# Substitutions in a minibinder against the usher protein PefC

The target was the fimbrial outer membrane usher protein PefC of Enterobacteriaceae, represented by this sequence: MNHSSGSGTSGSVSASGSVLAVPAARDIMFSRTTGDTVAVVSVKDTPGVKVMSGNETSDSDGNLVVPLNSYDWNTVTIDAGTLPLDTELSTTSRKVVPTDRAVVWMPFDALKVHRYLLQVRMPDGAFVPGGTWARDSNNTPLGFVANNGVLMINAVDRPGDITLGQCRIPAAKLQETAKLQEITCE

The starting design was a 64-residue minibinder: DEEEERFLRRYIRILVRLLKRADDGDDEEERILRSQLAAVFKYFFGIDDEDDIEREIERYLEEQ

Here is the predicted structure of the unmutated complex.
């Protein structure tokens, strides 16, 4: 029972409530049907999140109690389908070997994604051909043009200018919107 | 190339996730998202038959 003795330096916690940054301990539910060893899975301020094969969803603070098997490897995987559309995680899985009756703090870092939905035409008015890669100034892929010049971009950072083969879209023209934005490539 | 393949696999996962949520509300968004996913299968996987593309889309939707 010494796995969490250095509570300030590890992600493991003891049953004594070594809950770092959880003054909302009253929001945490512990399941007794699978024993007292649990992870507190957290995606900050993101309710409705599940782990794979779990039925319960995170609370308003983004916390979810998940049962673990003590003294064994546990892999906790976020069900990415339950994340908000503008949210991606830096990692979707974390592993732990808890001691008996441990309460393991298990945060997952969430990143806000900027989404652009564009319909892009070439200067002559024709749609940019399907199959064209959209890339940033470092030649890194940002998206892929489909039928009728439609291009979806999901980026953690706001993109700079976008290159579409022979033409480009200046960053100043980009608007985050749920609606298709018509743009002429320059 | 490996960077493009990695990007497309992530792109497919995002499209599938968005499609599952769009079924509840917006027919136009669903059509756009299906068209995007179909284009990935066509240009990345080389699947030209529309029936085969639709079958692949349904397979991905069922597995998620």
């Amino acid at each position: 029972m010494n796995h969490s003795s250095g509570s300030g330096t590890s992600g493991s916690v003891s049953a004594s409530g070594s809950v770092l940054a959880v003054p909302a301990a009253r929001d945490i539910m512990f399941s007794r049907t699978t024993g007292d060893t649990v992870a507190v899975v957290s995606v900050k301020d993101t309710p409705g999140v599940k782990v794979m094969s779990g039925n319960e969803t995170s609370d308003s603070d983004g916390n979810l109690v998940v049962p673990l098997n003590s003294y064994d490897w546990n892999t906790v995987t976020i069900d990415a389908g339950t994340l908000p559309l503008d949210t991606e995680l830096s990692t979707t899985s974390r592993k732990v070997v808890p001691t008996d009756r441990a309460v393991v703090w298990m945060p997952f870092d969430a990143l806000k994604v900027h989404r652009y939905l564009l319909q892009v035409r070439m200067p002559d008015g024709a749609f940019v051909p399907g199959g064209t890669w959209a890339r940033d100034s470092n030649n890194t892929p940002l998206g892929f043009v489909a039928n009728n010049g439609v291009l979806m971009i999901n980026a953690v950072d706001r993109p700079g200018d976008i290159t579409l083969g022979q033409c480009r879209i200046p960053a100043a023209k980009l608007q985050e919107t749920a609606k298709l934005q018509e743009i002429t490539c320059e | 190339d490996e960077e493009e393949e990695r990007f497309l696999r992530r792109y497919i996962r995002i499209l599938v996730r968005l499609l599952k949520r769009a079924d509840d509300g917006d027919d136009e968004e669903e059509r756009i998202l299906r068209s995007q996913l179909a284009a990935v299968f066509k240009y990345f996987f080389g699947i030209d038959d529309e029936d085969d593309i639709e079958r692949e889309i349904e397979r991905y939707l069922e597995e998620q």

In the starting model, binder helix 1 lay across target W133, P141, G143 and M152 and reached L85, forming salt bridges with target R135 and E88. Helix 2 met the adjoining surface around target F144, A146 and V150. All structures and outcomes described here were computed, and none was confirmed by experiment. Each substitution was made in the binder, on the best design so far.

1. E4→Y was predicted to perform like the starting design. In helix 1, the glutamate had rested against target W133 and formed a salt bridge with R135. Tyrosine kept both partners, now hydrogen bonding to R135, and also reached target P141. A neutral hydrogen bond, with some extra packing, apparently stood in for the charge pair.

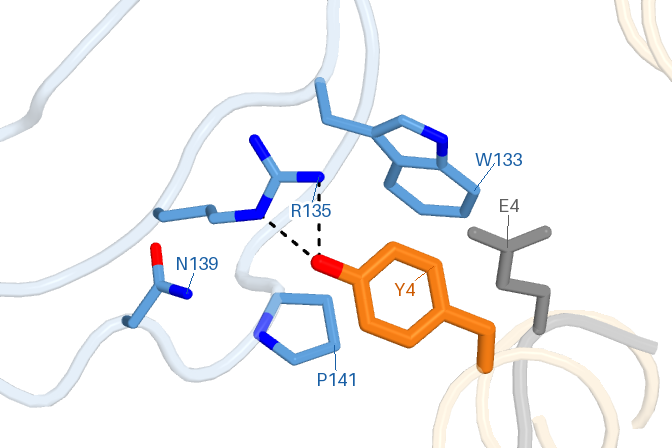
E4→Y, with the old side chain gray, the new one orange, and target W133, R135 and P141 blue. These views use one predicted model apiece and draw its polar contacts as dashes; the description keeps to bonds found in a majority of the models.

2. When R21→N was applied, predicted binding stayed flat. The shorter asparagine lost the hydrogen bonds from this helix 1 position to the backbone of target A80, G81 and L83, but still touched L85. Those bonds may have been worth little, since water can satisfy the same groups.

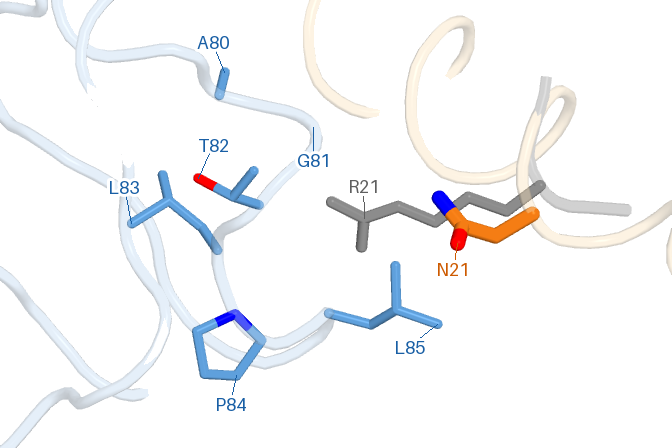
R21→N beside target A80, G81, L83 and L85.

3. R21→K registered as probably neutral for modelled affinity. Lysine preserved the positive charge, the contact with target L85 and the backbone bonds to G81 and L83, losing only the bond to A80.

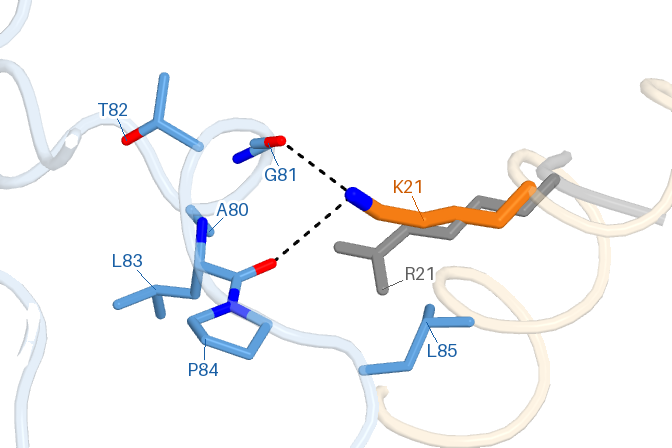
R21→K beside target A80, G81, L83 and L85.

4. With E4→L, the binder was predicted to hold the target less firmly. Leucine still met target W133 but offered R135 no polar partner, and binder E3 and L8 lost their contacts with target P141 and W133. New contacts elsewhere, including a salt bridge from binder R13 to target E88, evidently did not compensate.

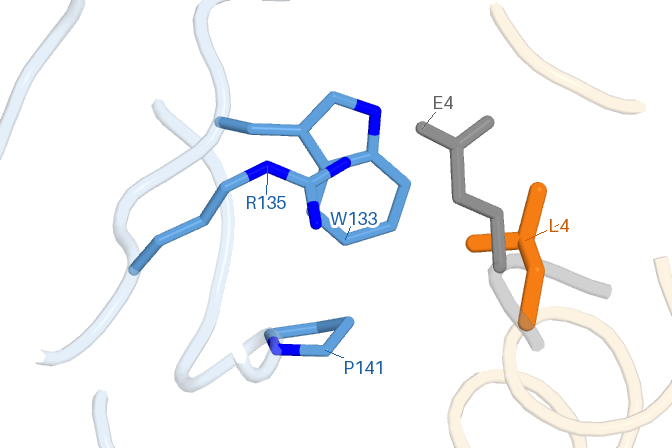
E4→L near target W133, R135 and P141.

5. The Y11→L mutant was expected to bind about as well as the starting design. In helix 1, tyrosine had lain against target G143 and M152, hydrogen bonding to the M152 backbone. Leucine leaned on target F144 instead, while binder Q36 moved its backbone bond from target F144 to V150. One set of contacts seemed to replace the other.

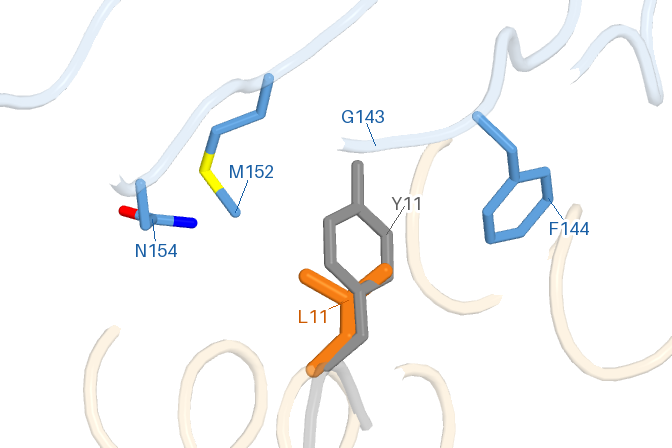
Y11→L near target G143, F144 and M152.

6. As a variant of the starting design, E4→W was a weaker predicted binder. Like leucine, tryptophan retained target W133 but lost R135, and the same contacts of binder E3 and L8 disappeared. An aromatic ring alone therefore seemed insufficient here.

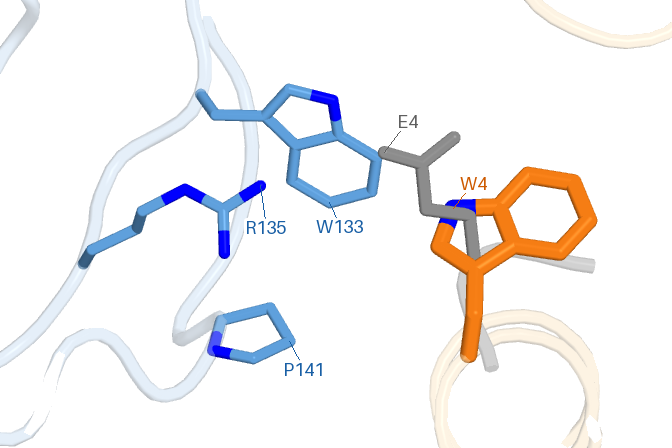
E4→W near target W133, R135 and P141.

7. L33→H was predicted to outperform the starting design and was carried forward. In helix 2, leucine had only grazed target M152, whereas histidine settled against target L117. Binder Y11 also gained a hydrogen bond to the target F144 backbone, and binder I14 reached target M152. The benefit may thus have come from better seating of both helices.

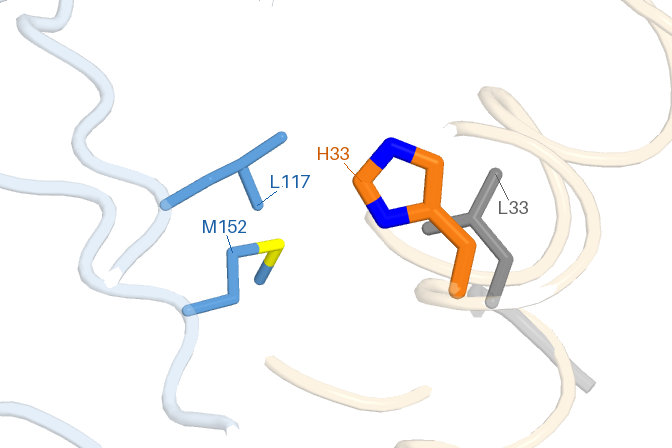
L33→H with target L117 and M152.

8. When R21→K was applied to the design carrying H33, computed binding again stayed level. Lysine kept the contact with target L85 but lost arginine's bond to the L83 backbone, further suggesting that hydrogen bonds here were dispensable.

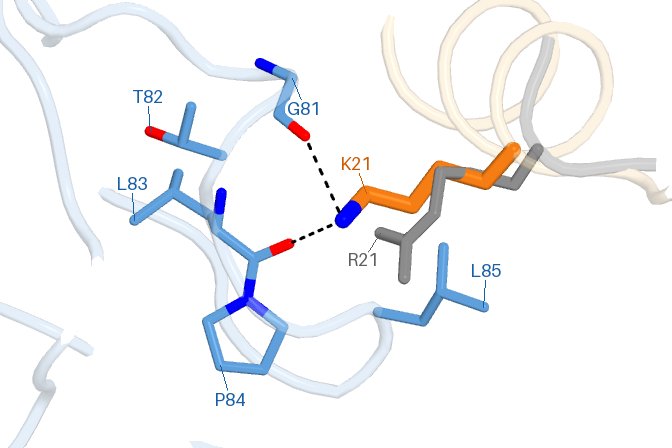
R21→K beside target G81, L83 and L85.

9. Y43→W appeared to leave predicted affinity unchanged. At this helix 2 position, either ring covered target G130, G131 and F144. Glycines expose backbone on which a flat ring can lie, and the larger ring found no new partner. Elsewhere, a salt bridge between binder E29 and target R115 was lost.

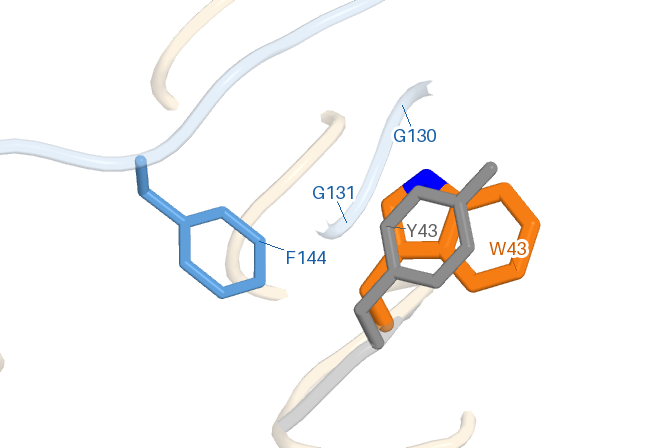
Y43→W with target G130, G131 and F144.

10. With R10→Y, the modelled binder held the target just as firmly. This helix 1 position traded a salt bridge with target E88 for hydrogen bonds to the backbone and side chain of target N154. Binder R17 took over the pairing with E88, which may have cushioned the change.

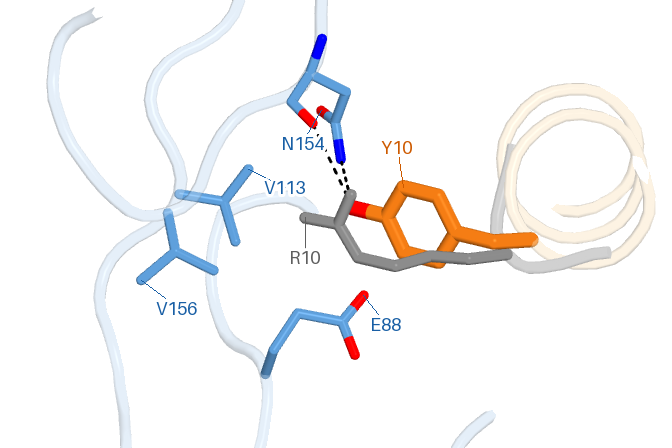
R10→Y near target E88 and N154.

11. The E3→D mutant was expected to bind about as well as the best design so far. Aspartate kept the charge near the start of helix 1 but, being one carbon shorter, nearly lost contact with target P141. That contact seemed to contribute little.

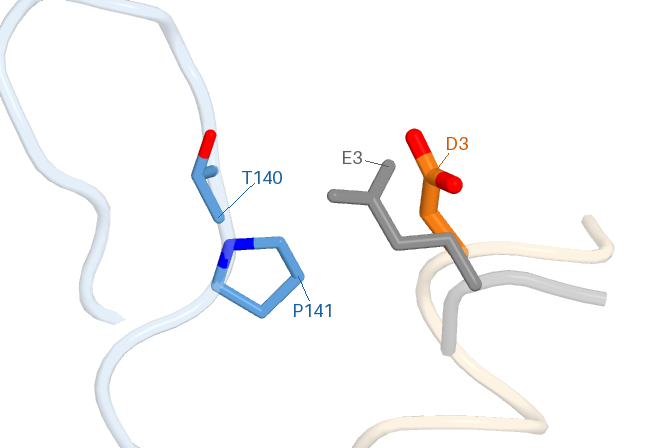
E3→D beside target T140 and P141.

12. E29→W gave an equally effective binder in the prediction. In helix 2, the salt bridge with target R115 gave way to packing against R115 and L117, while binder I14 lost contact with target M152. The gains and losses may have cancelled.

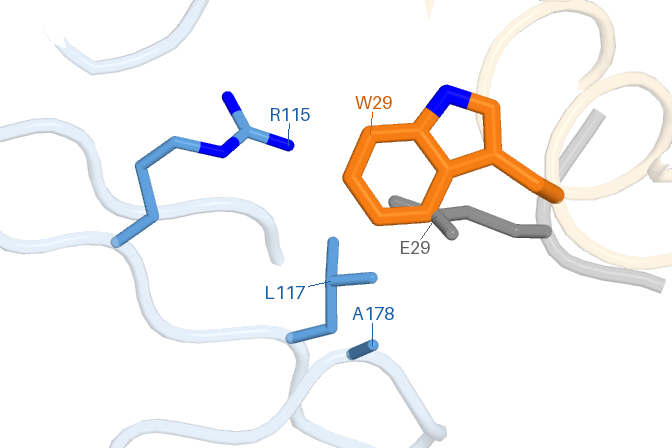
E29→W near target R115, L117 and A178.

13. I14→R was computed to perform like the best design so far. In helix 1, isoleucine had touched target E88, M152 and N154. Arginine kept N154 and bonded to the target L85 backbone, but brought its positive charge close to target R115. The new bond perhaps offset this repulsion and the loss of binder R10's salt bridge and H33's packing.

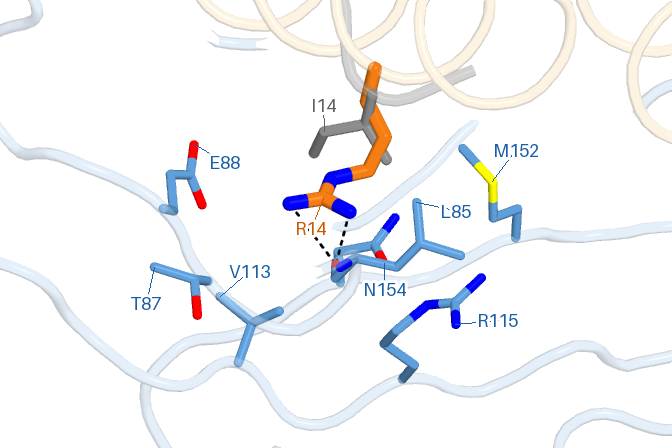
I14→R among target L85, E88, R115, M152 and N154.

14. When E4→Y was applied with H33 present, predicted binding again held steady. Tyrosine lay against target W133, R135 and P141 and hydrogen bonded to R135. Although several contacts around target F144 rearranged, the result again suggested that a polar link to R135 mattered more than a negative charge.

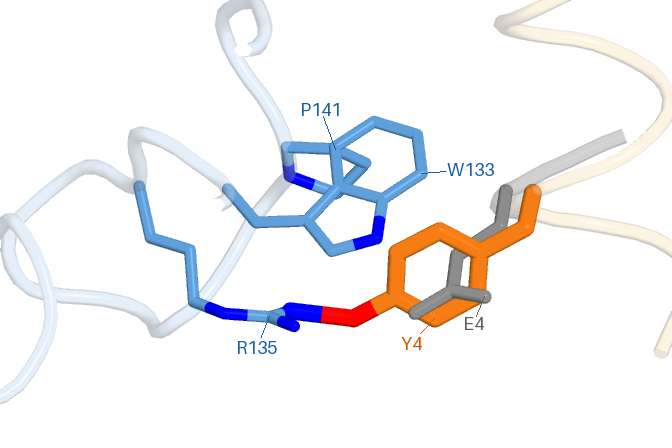
E4→Y near target W133, R135 and P141.

15. I32→V registered as probably neutral for computed affinity. The smaller valine in helix 2 kept the contact with target L180 and added one with V150. Either branched, nonpolar side chain seemed to suit this patch.

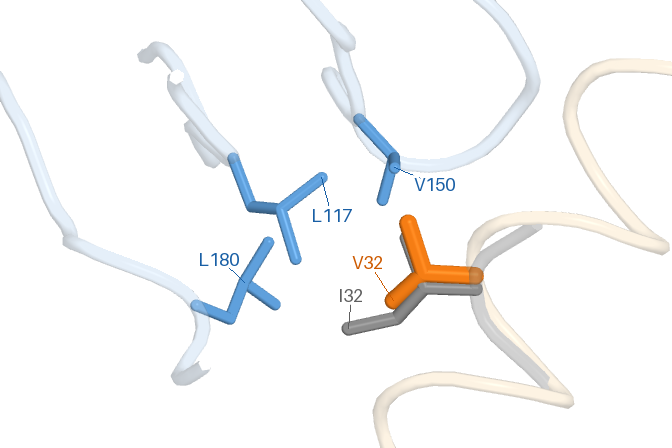
I32→V with target L117, V150 and L180.

16. With E4→P, the binder was predicted to grip less firmly. Proline lost the salt bridge with target R135 and scarcely reached W133. Its ring may also have constrained the start of helix 1, but the missing R135 link was the feature shared with leucine and tryptophan.

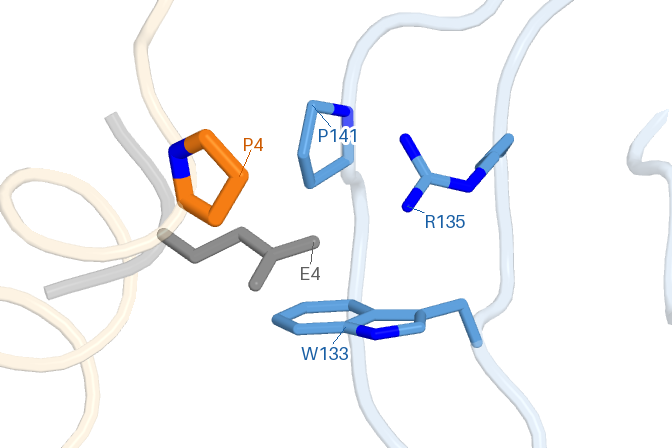
E4→P near target W133, R135 and P141.

17. The I14→W mutant was expected to bind less avidly than the best design so far. Tryptophan contacted target R115, M152 and N154, but binder Y11, one helical turn away, lost its contact with target G143 and its bonds to the F144 and M152 backbone. The rigid ring probably crowded a space that flexible arginine could accommodate. Because Y11 had earlier proved replaceable, its lost bonds may not have been the whole cause.

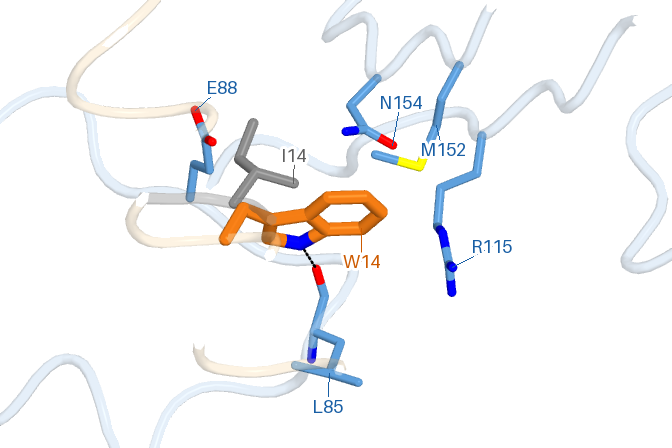
I14→W among target E88, R115, M152 and N154.

18. As a variant of the best design so far, E29→L was a stronger predicted binder and was kept. Leucine gave up the salt bridge with target R115 and only brushed L117 and A178. Binder Y43 gained a hydrogen bond to target N147 and binder F44 met target W133, while binder Q36 lost its bond to the target F144 backbone. These contacts did not clearly explain the gain. Nor did removal of the charge alone, since tryptophan had brought no benefit.

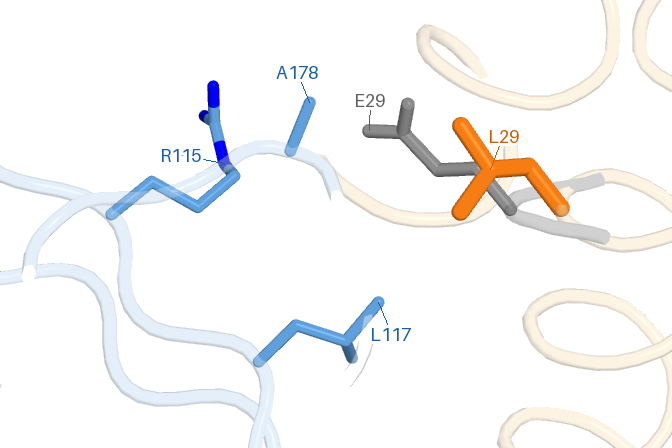
E29→L near target R115, L117 and A178.

The best design overall carried E29→L/L33→H. Its interface was modelled with confidence, and it was predicted to be far better than the starting design.

Its sequence was: DEEEERFLRRYIRILVRLLKRADDGDDELERIHRSQLAAVFKYFFGIDDEDDIEREIERYLEEQ

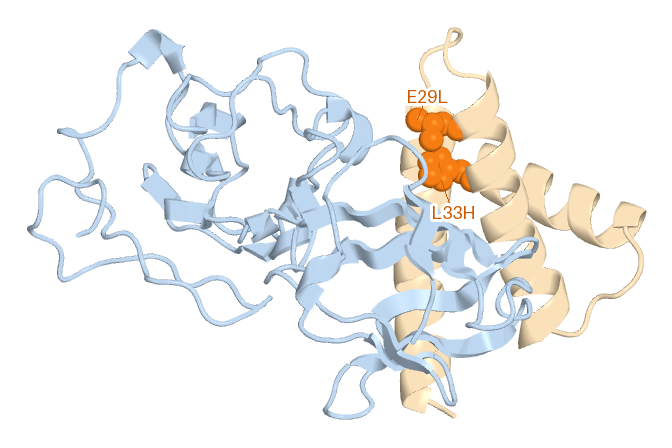
The final complex, with the target pale blue, the binder pale orange, and binder L29 and H33 as orange spheres.

Against this target, the predictions favored an interface shared between two helices. In helix 1, binder F7, L8, Y11, L15 and L18 covered the largely nonpolar surface running from target W133 through F144 and M152 to L85, although only Y11 among them was varied. In helix 2, binder I32 and H33 met target L117, an aromatic ring at position 43 covered target G130 and G131, and binder F44 touched target W133. The gains came from histidine at 33 and leucine at 29, both near target L117.

The predictions also favored glutamate or tyrosine at binder position 4, able both to rest on target W133 and to bond with R135. They disfavored leucine, tryptophan and proline there, and bulky tryptophan at position 14, where isoleucine or arginine served. Binder positions 3, 10, 11, 21, 32 and 43 tolerated the substitutions tried, without predicted benefit.